Designing a nanobody against Petrotoga mobilis acylphosphatase

The target is acylphosphatase from Petrotoga mobilis, an enzyme that hydrolyses acyl phosphates.

Target sequence: MVCKRWILYGRVQGVGLRHFLRVHGVRLQLEGYVRNLPDGSVEVVAQGEKEKVLKLKTIILQGNGFSRLEDVQEEDFPIGNYGSFHIEY

Starting binder, a 117-residue nanobody: QVQLVESGGGLVQAGGSLRLSCAASGITVSRYAMAWYRQDPGKQRALVARILTIGVTEYDDSVKGRFTISRDNAKNTVHLQMNSLKPEDTAVYYCNAKNFRLNLNYWGQGTQVTVSS

The site comprises the target's strand residues Y9 and E70 to E74, loop residue L69, and helix residues K57 and L61. Numbering runs sequentially along each chain, without an antibody scheme. Nothing here is measured in a lab: structures and outcomes both come from computer prediction.

Every change is in the binder. Each mutant is built on and compared with the working design, the best so far, which is initially the starting binder.

In CDR3, F100 lies against the target's Y9, E70 and D71, while R101 grazes Y9. What do F100I and R101K together do to the strength of the complex?

Prediction: They weaken it. The mutant has no reliable placement on the target. Losing the flat ring may matter, but the two changes cannot be separated.

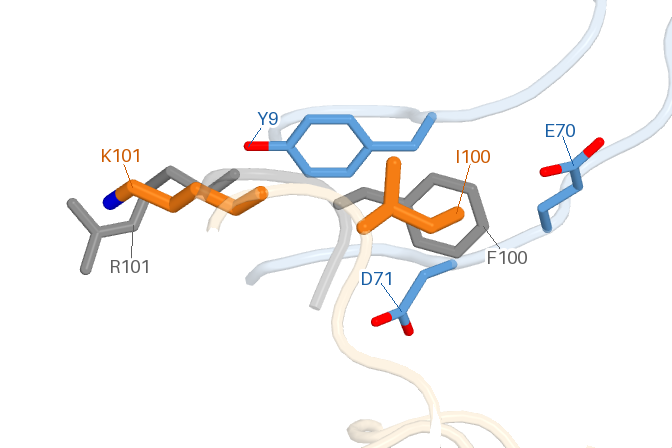
F100I and R101K near Y9, E70 and D71, with old side chains gray, new ones orange and target residues blue. Here and below, any dashes link polar atoms that lie close in one sampled model; only those that persist from model to model count as bonds in the text.

If you try F100E, replacing that same ring beside the target's Y9, E70 and D71, what would you anticipate for binding?

Prediction: A large decline. No dependable binding arrangement emerges. Glutamate gives up the ring and brings negative charge next to two acidic residues, which probably repel it.

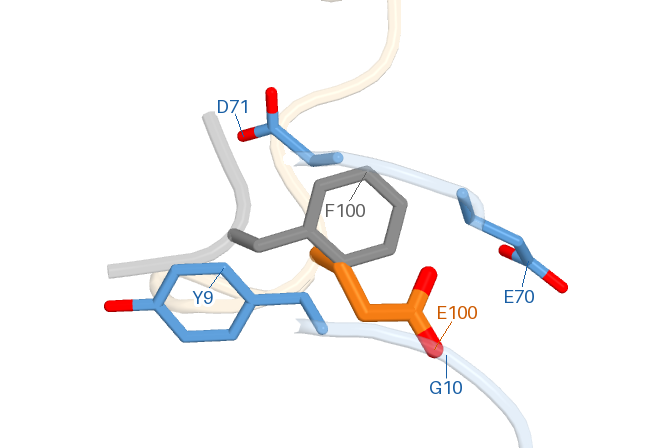
F100E with the target's Y9, G10, E70 and D71.

I54 in CDR2 rests against the target's V72, and R101 brushes Y9. Does the mutant with I54F and R101W bind more tightly than the working design?

Prediction: No, much more weakly. Its position on the target is uncertain. Either bulky ring could be crowding the interface.

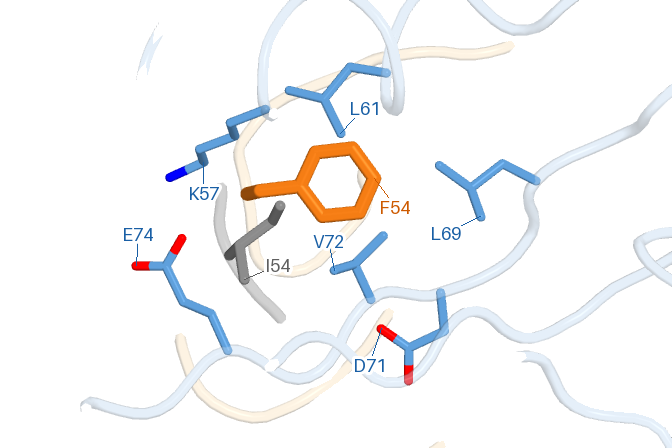
I54F with the target's K57, L61, L69, D71, V72 and E74.

What does F100W, a larger ring at the position touching the target's Y9, E70 and D71, do to the strength of the complex?

Prediction: Nothing notable. Tryptophan keeps those contacts and also reaches G10. There seems to be room for it, but no reward for the extra surface.

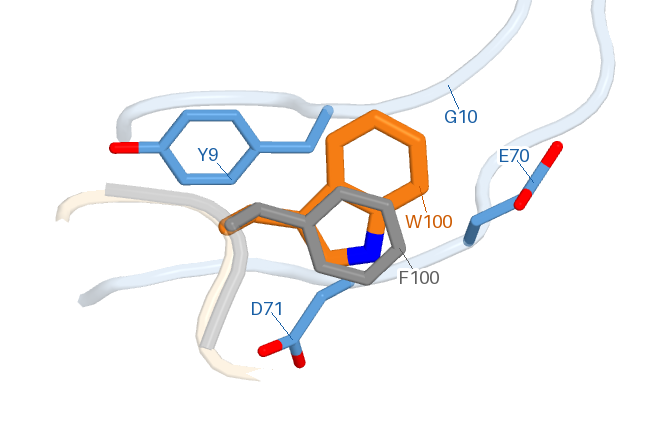
F100W with the target's Y9, G10, E70 and D71.

L52 in CDR2 sits against the target's D71, and R101 skims Y9. What would you expect from L52K with R101L?

Prediction: A steep decline in binding, with no trustworthy model of the complex. Lysine might seem a natural partner for aspartate, but it may fit this spot less well than leucine. R101L could also be responsible.

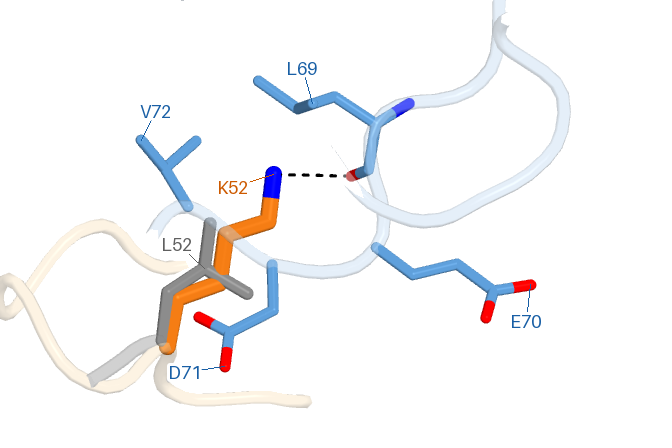
L52K with the target's L69, E70, D71 and V72.

T53 in CDR2 nestles against the target's D71 and hydrogen-bonds to it through both backbone and side chain. It also bonds to the backbone of V72. Does the T53S mutant bind more tightly?

Prediction: No, binding is weaker. Serine keeps the hydrogen bonds but loses the packing against D71. Threonine's methyl group probably fills space and steadies the hydroxyl.

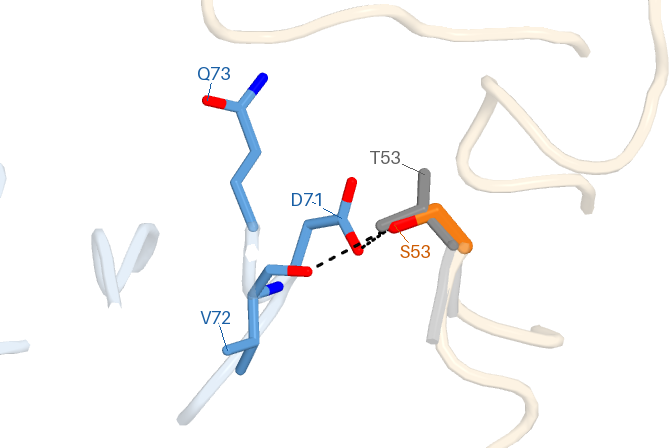
T53S with the target's D71, V72 and Q73.

F100Y adds a hydroxyl to the ring that meets the target's Y9, E70 and D71. What does it do to the strength of the complex?

Prediction: Very little. Tyrosine retains the contacts and adds a hydrogen bond to E70, which may only repay the cost of displacing water. The starting binder remains the working design.

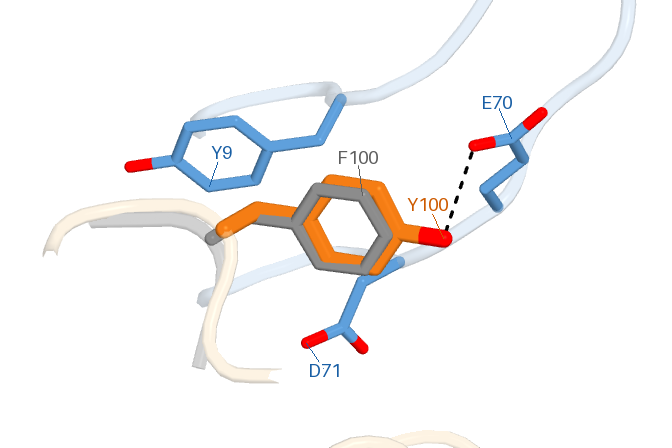
F100Y with the target's Y9, E70 and D71.

R31 in CDR1 has no lasting contact with the target, whereas F100 touches Y9, E70 and D71. If you try R31T with F100H, what would you anticipate?

Prediction: An improvement in binding. T31 makes no consistent contact either, while H100 lies against Y9 and E70 and hydrogen-bonds to E70. A small polar ring may suit this acidic patch, but tyrosine also bonded to E70 without a gain, and neither change is tested alone. Both enter the working design.

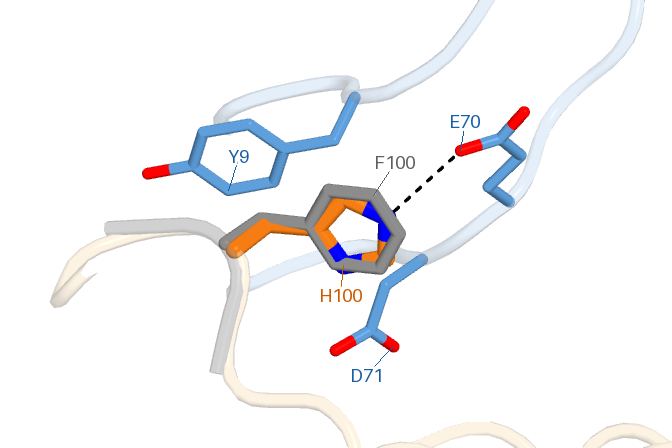
F100H with the target's Y9, E70 and D71.

L52 touches the target's D71, and T53 hydrogen-bonds to D71 and V72. Does the mutant with L52Y and T53V bind more tightly?

Prediction: No, far more weakly, and it finds no convincing placement. Valine has threonine's shape without its hydrogen-bonding hydroxyl, and tyrosine adds bulk next door. Either could be the cause.

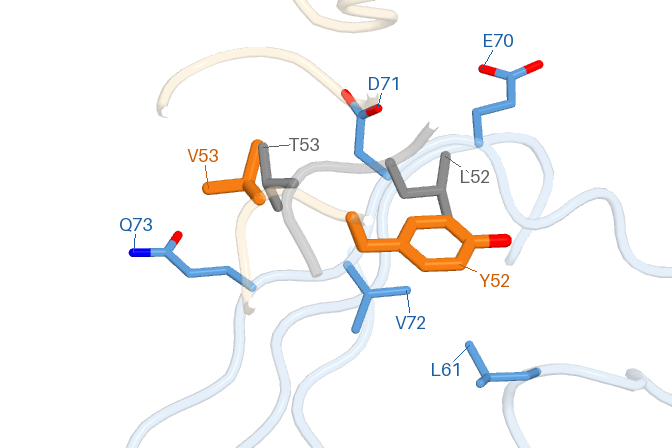
L52Y and T53V with the target's L61, E70, D71, V72 and Q73.

E58 in CDR2 makes only glancing contact with the target's L69. What does E58Q do to the strength of the complex?

Prediction: It strengthens it greatly. Q58 hydrogen-bonds to the backbone of L69. The amide can donate a hydrogen bond where a carboxylate cannot, and dropping a negative charge probably eases the approach to the target's E70 and D71. E58Q joins R31T and F100H in the working design.

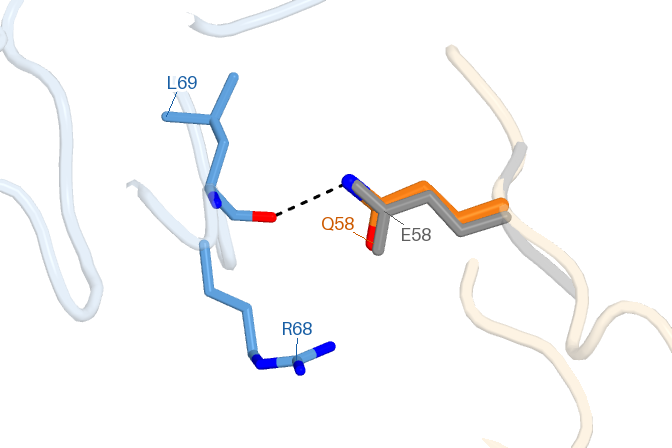
E58Q with the target's R68 and L69.

I54 leans on the target's V72. What would you expect from I54K?

Prediction: A large decline in binding. The mutant cannot be placed reliably. A long, charged side chain is probably a poor substitute for compact hydrophobic contact with valine.

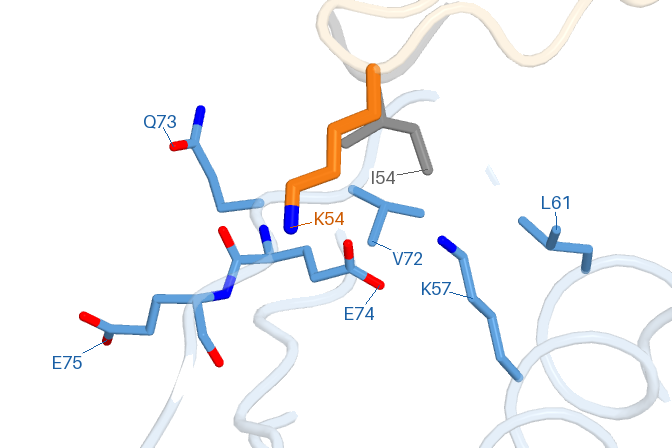
I54K laid onto the earlier design's pose, with the target's K57, L61, V72, Q73, E74 and E75.

Now I54F is made alone, again replacing the isoleucine against the target's V72. Does this mutant bind more tightly?

Prediction: No, much more weakly. F54 touches the target's K57, L61, V72 and E74, but the binder's T53 loses its hydrogen bonds to D71. L52 shifts from D71 to E70, and H100 bonds to D71. The ring appears to gain its contacts by pushing CDR2 out of place.

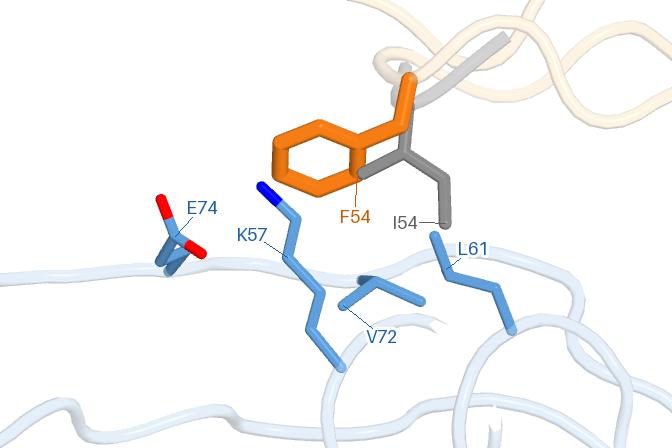
I54F with the old binder laid onto the new pose, beside the target's K57, L61, V72 and E74.

A33 in CDR1 and L52 both touch the target's D71. What do A33K and L52Y together do to the strength of the complex?

Prediction: They weaken it severely, leaving no credible binding arrangement. Both enlarge side chains around D71, so crowding is plausible, though the blame cannot be divided.

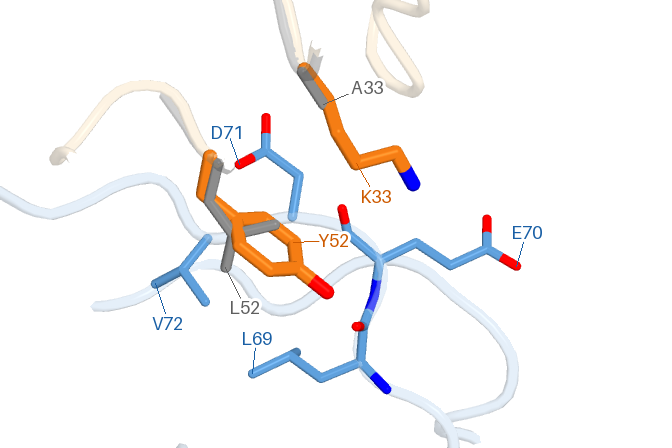
A33K and L52Y laid onto the earlier design's pose, with the target's L69, E70, D71 and V72.

If you try T53N, at the position bonded to the target's D71 and V72, what would you anticipate?

Prediction: A sharp decline in binding. N53 keeps only the bond to the V72 backbone, and the binder's A33 and L52 also leave D71. New contacts from L52 to the target's E70, H100 to D71 and R101 to Q73 do not compensate. Asparagine is polar but apparently the wrong shape.

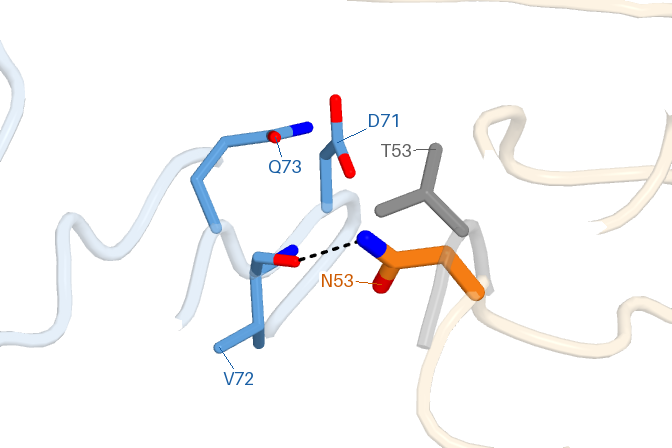
T53N with the target's D71, V72 and Q73.

In the working design, K98 in CDR3 forms a salt bridge with the target's E70. Does the K98Y mutant bind more tightly?

Prediction: No, binding is essentially unchanged. Y98 has no persistent target contact, so the bridge seems to contribute little, perhaps because water competes for both charges. K98 stays.

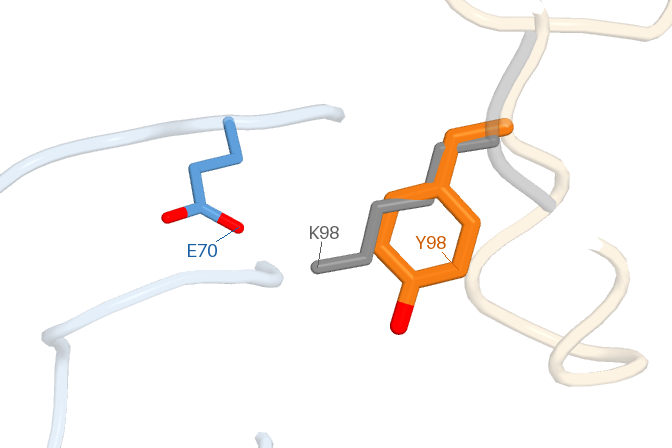
K98Y with the target's E70.

What does T53Y, replacing the threonine bonded to the target's D71 and V72, do to the strength of the complex?

Prediction: It weakens it greatly, and the binder's placement becomes uncertain. Tyrosine has a hydroxyl, but probably holds it too far out to reproduce threonine's bonds.

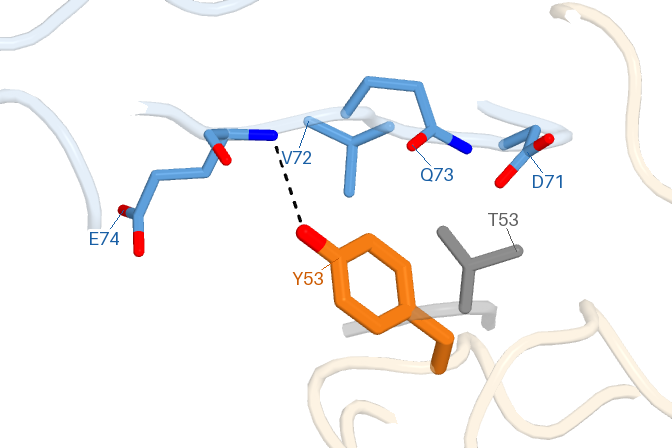
T53Y with the target's D71, V72, Q73 and E74.

What would you expect from T53W, at that same contact with the target's D71 and V72?

Prediction: A large decline in binding, with no settled pose. The bulky indole lacks a hydroxyl and probably keeps CDR2 from approaching the target's strand.

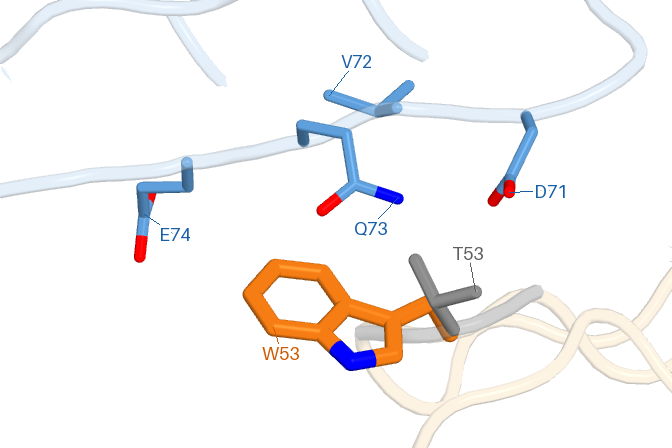
T53W with the target's D71, V72, Q73 and E74.

The best design overall carries R31T, E58Q and F100H. It has a confidently modelled interface and is predicted to bind far better than the starting binder.

Final sequence: QVQLVESGGGLVQAGGSLRLSCAASGITVSTYAMAWYRQDPGKQRALVARILTIGVTQYDDSVKGRFTISRDNAKNTVHLQMNSLKPEDTAVYYCNAKNHRLNLNYWGQGTQVTVSS

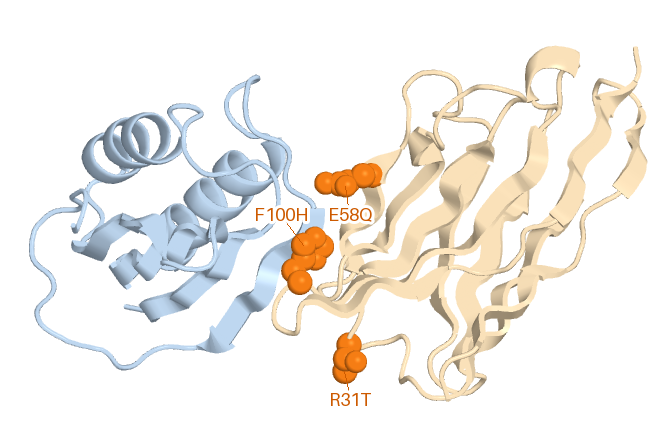
The final complex, with the target pale blue, the binder pale orange and side chains that differ from the start as orange spheres.

The predictions favor a close fit along the target's L69 to V72. At binder position 53 they favor threonine, whose hydroxyl and methyl both appear useful around D71 and V72. At 54 they favor isoleucine against V72, and at 58 a neutral amide that bonds to the L69 backbone. Position 100 accommodates aromatic rings beside Y9, E70 and D71, with histidine best, though only tested alongside R31T.

The binder's A33 and L52 against D71 are safest kept, although they are only changed in pairs. Its R50 against E70 and V56 against L61 are untested, and the K98 salt bridge appears dispensable. The predictions argue against acidic residues at 58 or 100, lysine at 54, and rings at 53 or 54, where extra bulk seems to disrupt the hydrogen bonds to D71.